The target was an ACT domain-containing protein from unclassified Candidatus Micrarchaeota.

Target sequence: MKGVSSAVVEVLRDYNYLKPALRRGLVNYSALAREVKPKAEARLGRKVTLEAVVAALRRASPFFCRGPRSDLYSIVKACVLRLRNDMVCVHYKRTPELFLKLSNLEKRVNWEEAERMYVIQRTEEIGVVATRKFYKDLLALGGKGGELVLEASEKLALVTVVYPHEGTRTVGLSCLLASQFEELGVNIVLQFDSFSHLSFLIAEEDAPAIFERLSSLVREAVEKA

Starting minibinder sequence: GLVIVSIIDIETGRRLSRFEALAPSLAFAPDDGRELVEEADERVRNVLWISHRGRRVLMVIAPEGATLRLVRPGKPPVDIEIR

Predicted complex (target, then binder):
């Protein structure tokens, strides 16, 4: 027979966002219990008292709210952080003709001179992230009146976390890294991860704070190793 | 090694903030803030300008004690020591 403690532990998996507050002692267990109780009862198939849920939460919280797992820190300590400023982003209505023109423009990108262009093609939309050098060309590809352009943005920065290959198989890595942006109230305009390179496109003005936060996380991981 | 990332207001030359980082964990491109700098210590790894909180700033990566001179049109140069 499943007990209240086991059911509460299962329900807590929906509350990972509370872990920092639980670690700091900022969560009212009675208030949390009122929200958890009906979910625990659904799993148990019977009623339980609020007091029983509170006790179960107090018992589970220290184990539930522990910091990142040691395997996450072993990946984070080996990360390399890259910052590119003065990036632009253009989203288009997709046509095959547009994609071919983008492919030709891509041939002009000099990767050795720190120029970049990233193209993400979907059924109805193409997104392009690039260095500013290409902005006028990208806007022109949207037609004389910009009829193919859905959205265009400039004054962006691309923050890339290069992690060891083992990180591609490590649960929670992308969540840990992305959560740093939320904690600073920084919006992620576009995010992509390919072959151990996780990139976050953000407003350029937010780059120093994010870069500092991520650098601190790497340093913390090195110190705890 | 350990390096310092300094955030410097281009208008005033004042350091707005700094943080310590591990040199192997950092890579920058482009390095375009060097156009605003003279006589940079050879240990200055990167000088990048960027918009931050409505002002133009330099992000400088260098070890403690490294020096550089910020130059701006129409203003006296400012000597900066990374602390």
């Amino acid at each position: 027979m499943k007990g209240v403690s086991s059911a509460v532990v299962e329900v807590l998996r929906d509350y990972n966002y509370l872990k920092p507050a639980l670690r700091r002692g900022l969560v009212n267990y009675s208030a949390l219990a009122r929200e958890v109780k009906p979910k625990a009862e659904a799993r148990l198939g019977r009623k339980v008292t609020l007091e029983a849920v509170v006790a179960a939460l107090r018992r589970a919280s220290p184990f539930f709210c522990r910091g990142p797992r040691s395997d996450l820190y072993s990946i984070v300590k080996a990360c390399v952080l890259r910052l590119r400023n003065d990036m632009v982003c253009v989203h288009y209505k997709r046509t095959p003709e547009l994609f071919l023109k983008l492919s030709n423009l891509e041939k002009r990108v000099n990767w050795e001179e720190a120029e970049r262009m990233y193209v993400i093609q979907r059924t109805e939309e193409i997104g392009v992230v690039a260095t500013r050098k290409f902005y006028k060309d990208l806007l022109a590809l949207g037609g004389k009146g910009g009829e193919l352009v859905l959205e265009a943005s400039e004054k962006l920065a691309l923050v890339t976390v290069v992690y060891p290959h083992e990180g591609t198989r490590t649960v929670g890595l992308s969540c840990l890294l992305a959560s740093q942006f939320e904690e600073l109230g920084v919006n992620i305009v576009l995010q992509f991860d390919s072959f151990s390179h996780l990139s976050f496109l953000i407003a350029e003005e937010d780059a120093p704070a994010i870069f500092e936060r991520l650098s601190s996380l790497v340093r913390e991981a090195v110190e705890k190793a | 090694g350990l390096v310092i990332v300094s955030i410097i207001d281009i208008e005033t030359g004042r350091r707005l903030s700094r943080f310590e980082a591990l040199a192997p964990s950092l890579a920058f491109a482009p390095d375009d803030g060097r156009e605003l700098v003279e006589e940079a210590d050879e240990r200055v790894r990167n000088v990048l300008w960027i918009s931050h909180r409505g002002r133009r700033v330099l992000m400088v990566i260098a070890p403690e004690g490294a020096t550089l001179r910020l130059v701006r049109p129409g203003k006296p140069p400012v000597d900066i020591e990374i602390r």

All structures and effects on binding described here were computed predictions, not measurements.

## Trial 1: E20Q

Binder E20, in strand 2, formed a salt bridge with target R219. In the prediction, E20Q seemed neutral for binding, and the starting design was retained. The glutamine made a backbone hydrogen bond to R219 instead, suggesting that the charge pair was dispensable.

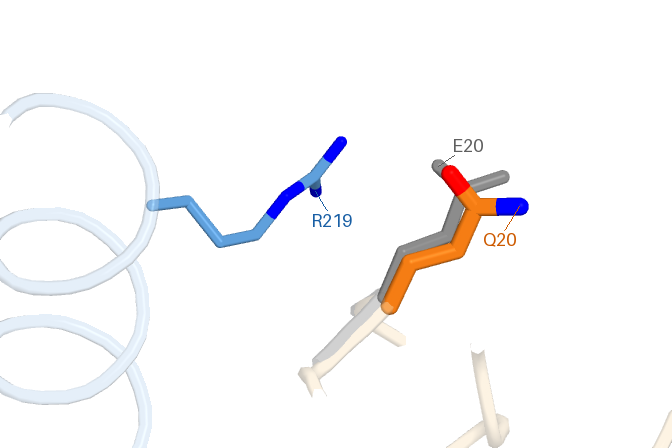
E20Q beside target R219, with the old side chain in gray, the new one in orange and the target in blue. Here and below, any dashes link polar atoms that lie close in one sampled model; the text follows the consensus of the predictions, so the two can differ.

## Trial 2: F19V+E20W

Binder F19 lay against F211, E212 and S215 on a target helix, while E20 paired with target R219. For the F19V+E20W variant, predicted binding weakened, and the pair was dropped. The binder could not be placed reliably on the target. Losing the phenyl ring may have mattered, but the two effects could not be separated.

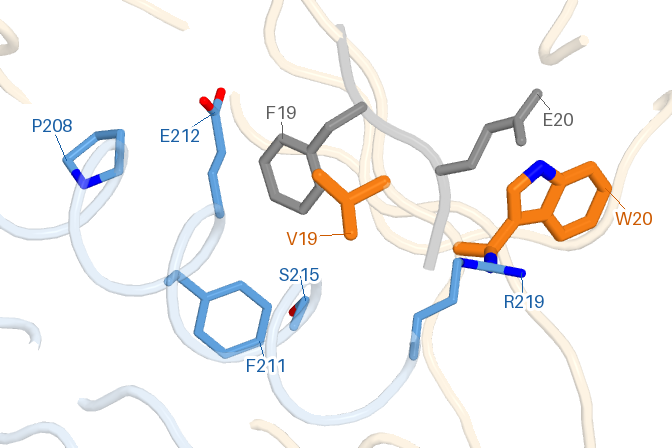
F19V+E20W with target P208, F211, E212, S215 and R219.

## Trial 3: S25A

Binder loop residue S25 shared a main-chain hydrogen bond with target L81. Following S25A, the target was expected to be bound about as well as before, and serine stayed. Alanine preserved the bond, which did not involve the hydroxyl group.

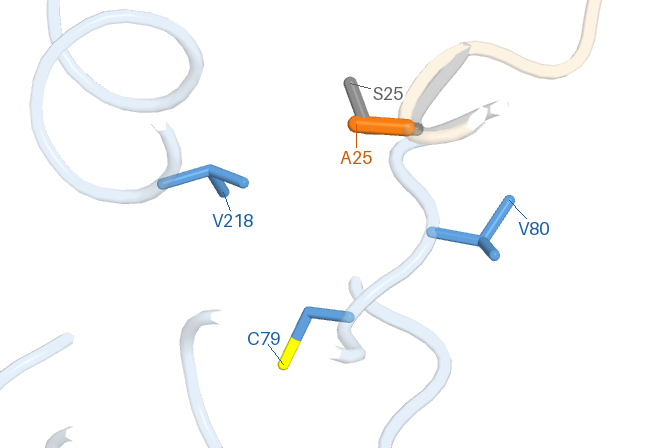
S25A with target C79, V80 and V218.

## Trial 4: A29Y

In binder strand 3, A29 was hydrogen-bonded to target L83, backbone to backbone. The A29Y variant showed essentially unchanged predicted binding and was set aside. Tyrosine touched target R82, L83 and F211 but lost the backbone bond, so gain and loss may have cancelled.

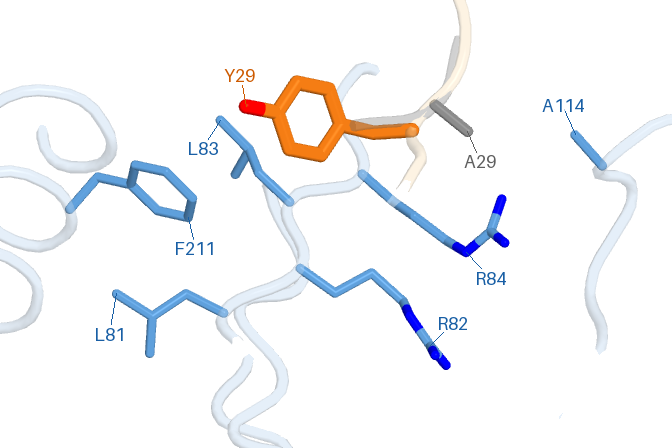
A29Y with target L81 to R84, A114 and F211.

## Trial 5: A29E

The same alanine, with its backbone bond to target L83, was next changed to glutamate. With A29E in place, the binder was predicted to outbind the starting design, and the mutation was carried forward.

Glutamate kept that bond, added a backbone hydrogen bond to target R84, and formed salt bridges with target R82, R84 and R116. Since the bulk of tyrosine had brought no benefit, the likely cause was a negative charge placed among these arginines.

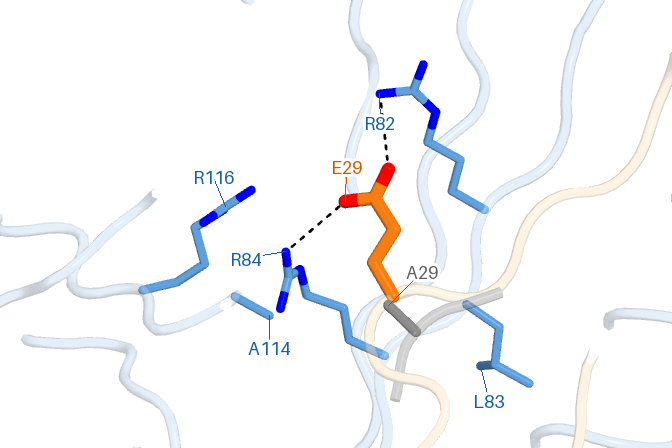
A29E with target R82, L83, R84, A114 and R116.

## Trial 6: W49A

Binder W49, in strand 4, made a backbone hydrogen bond to target N85 and rested against target D86. W49A seemed to help modelled binding and joined A29E in the best design so far.

Alanine retained the backbone bond. Binder I50, S51 and H52 gained contacts with target N85, E204 and P208, respectively, although binder D32 lost a hydrogen bond to N85. Removing the large indole probably let the strand settle closer to the target.

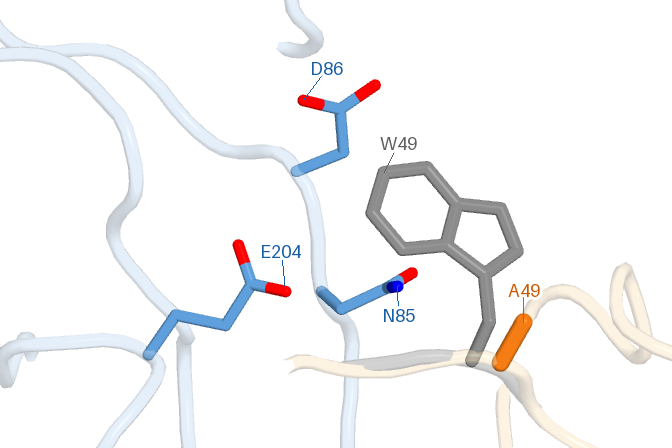
W49A with target N85, D86 and E204.

## Trial 7: P24H

Binder loop residue P24 only grazed target V80. For the P24H variant, computed binding strength fell, so proline was kept. Histidine brushed target K77 and V80, and binder M59 reached target F211. However, binder E29 lost its backbone bond to target L83, and binder R56 its salt bridge with target E204. Proline's rigidity may have helped to position the nearby strand.

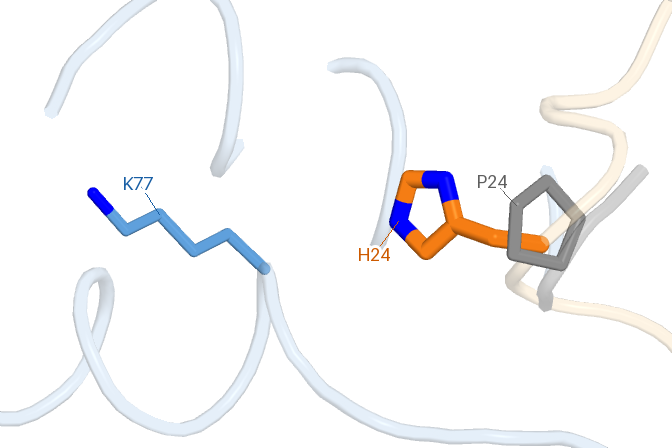
P24H with target K77.

## Trial 8: F19H

In the best design so far, F19 contacted target F211 and E212. Following F19H, the target was predicted to be bound less well, and the mutation was discarded. Histidine touched E212 but not F211, and binder A27 and E29 lost their backbone bonds to target L83. The smaller, more polar ring was probably a poorer partner for the target's phenylalanine.

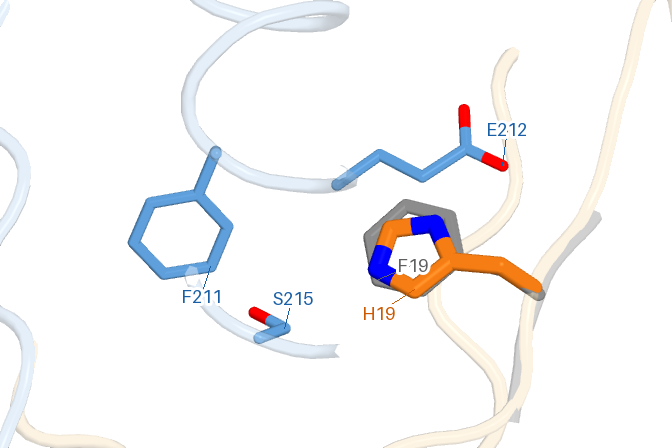
F19H with target F211, E212 and S215.

## Trial 9: D32N

Binder D32, in a loop, had no persistent target contact at this stage. The D32N variant showed about the same modelled binding and was not adopted. Asparagine formed a hydrogen bond with target N85, while binder P30 lost contact with target A114. Such a bond may add little because it competes with water.

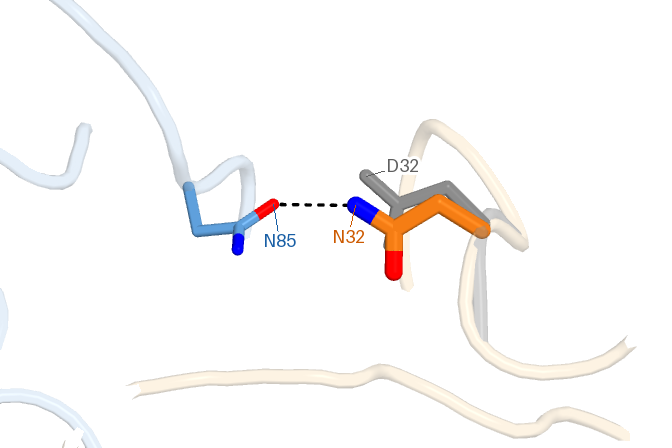
D32N with target N85.

## Trial 10: F19R+A27F

Binder F19 sat against target F211 and E212, and the backbone of A27 paired with target L81 and L83. With F19R+A27F in place, predicted binding fell far below that of the best design so far, and both mutations were dropped. No dependable bound structure emerged. A charge beside target F211 was a plausible cause, given the F19H result, but A27F could also have contributed.

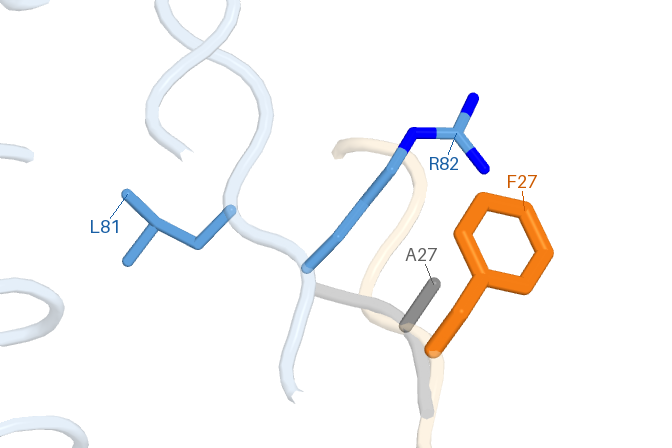
A27F with target L81 and R82.

## Trial 11: L26W+F28L

In binder strand 3, L26 touched target L81 and F211, and F28 touched target L83 and F211. L26W+F28L seemed to hurt predicted binding greatly and was not kept.

Tryptophan found no stable contact. Binder L28 still met L83 and bonded to its backbone but did not reach F211, and binder E29 lost its salt bridge with target R82. Either mutation could have spoiled the fit to this hydrophobic patch.

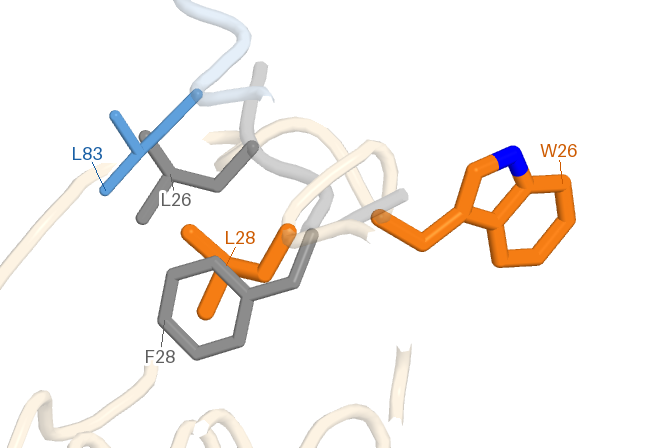
L26W+F28L near target L83, with the old binder laid onto the new pose.

## Trial 12: L26F+P30E

Binder L26 lay against target L81 and F211, and loop residue P30 against target A114. For the L26F+P30E variant, computed binding strength dropped sharply, and the pair was rejected.

Phenylalanine kept leucine's partners, and the new glutamate formed a salt bridge with target R84, so the contacts did not explain the drop. Crowding at position 26 or loss of proline's backbone restraint might have been responsible.

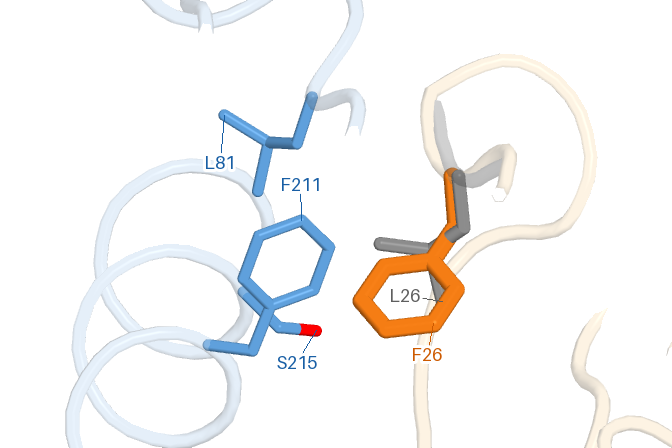
L26F with target L81, F211 and S215.

## Trial 13: L26V+R53K

Binder L26 still contacted target L81 and F211, while loop residue R53 made a backbone hydrogen bond to target E205. Following L26V+R53K, the target was expected to be bound far better than by the best design so far, and both mutations were carried forward.

Valine touched only F211, and lysine kept the bond to E205. Binder H52 gained a backbone hydrogen bond to E205, while binder E29 lost its salt bridge with target R84. Valine is compact and favors strands, so it may have seated strand 3 better, but neither mutation was tested alone.

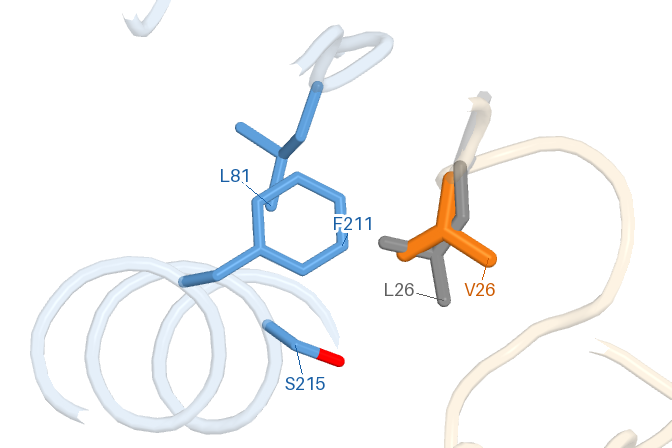
L26V with target L81, F211 and S215.

## Trial 14: A27W+S51H

Binder A27 paired with the backbone of target L81 and L83. Binder S51, in strand 4, hydrogen-bonded to target E204 and also touched E205. The A27W+S51H variant showed little change in predicted binding and was set aside.

Both new residues kept their predecessors' hydrogen bonds. Binder E29 regained its salt bridge with target R84, while binder H52 and G54 lost backbone bonds to E205. Position 27 apparently worked through its main chain and could accommodate bulk, at least in this pairing.

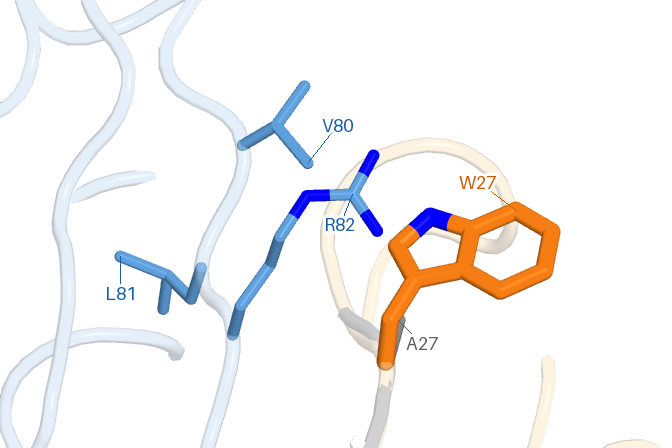
A27W with target V80, L81 and R82.

## Trial 15: I50M

Binder I50, in strand 4, nestled against target N85 and E204. With I50M in place, the binder was predicted to underperform the best design so far by a wide margin, so isoleucine stayed.

Methionine touched target E204 and P208 but left N85. Binder S51 lost a hydrogen bond to E204, and binder E29 its backbone bond to target R84. The branched isoleucine probably braced this region in a way that flexible methionine could not.

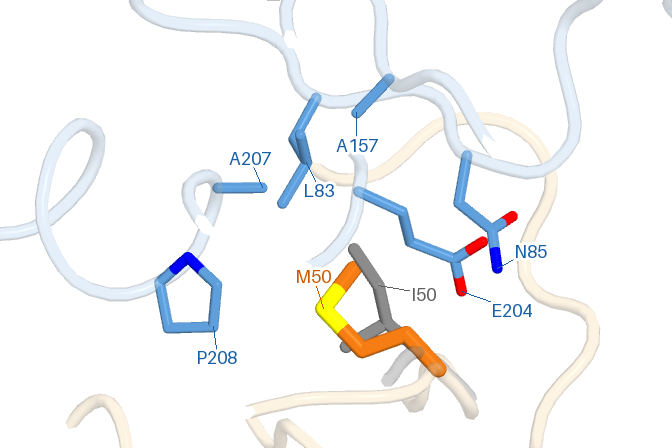
I50M with target L83, N85, A157, E204, A207 and P208.

## Trial 16: I7L

Binder I7, in strand 1, made only glancing contact with target P208. I7L seemed neutral for modelled binding and was not adopted. Leucine was equally peripheral, which likely explained why its different branching mattered little.

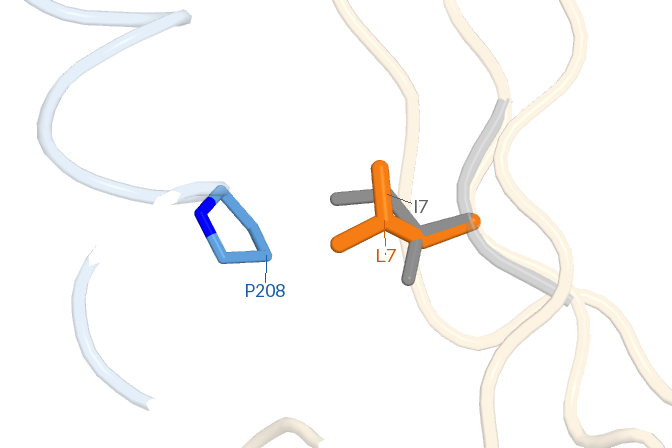
I7L with target P208.

## What the predictions favored

The best design overall carried L26V+A29E+W49A+R53K and was predicted to bind far better than the start, with a confidently modelled interface.

Final sequence: GLVIVSIIDIETGRRLSRFEALAPSVAFEPDDGRELVEEADERVRNVLAISHKGRRVLMVIAPEGATLRLVRPGKPPVDIEIR

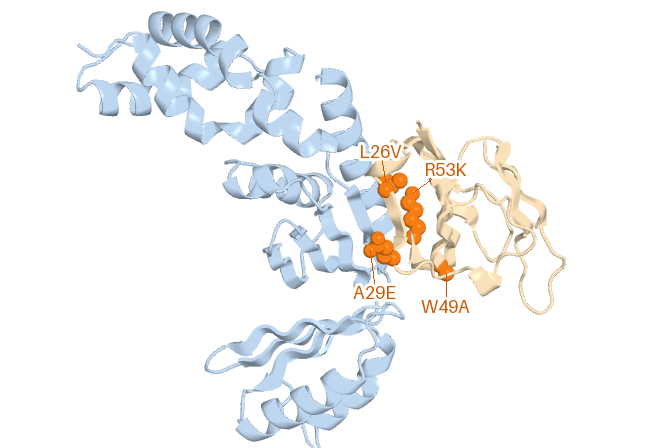
The final complex, with the target in pale blue, the binder in pale orange and the side chains of L26V+A29E+W49A+R53K as orange spheres.

The predictions favored a binder whose backbone at positions 25, 27 and 29 paired with the target strand at L81 and L83. Alongside, nonpolar binder residues F19, V26, F28 and M59 covered the patch formed by target L83, P208 and F211. An acidic side chain suited binder position 29, near target R82 and R84. In binder strand 4, a small residue at 49 and isoleucine at 50 were preferred, while residues 51 to 54 hydrogen-bonded to target E204 and E205. Binder V26 and K53 were supported only as a pair.

The predictions argued against a polar residue at binder position 19, histidine in place of P24 and methionine at 50. Large aromatics at 26 also appeared best avoided, although they were tested only alongside other mutations. Added contacts alone were a poor guide, and several disfavored variants lost backbone hydrogen bonds well away from the mutated site.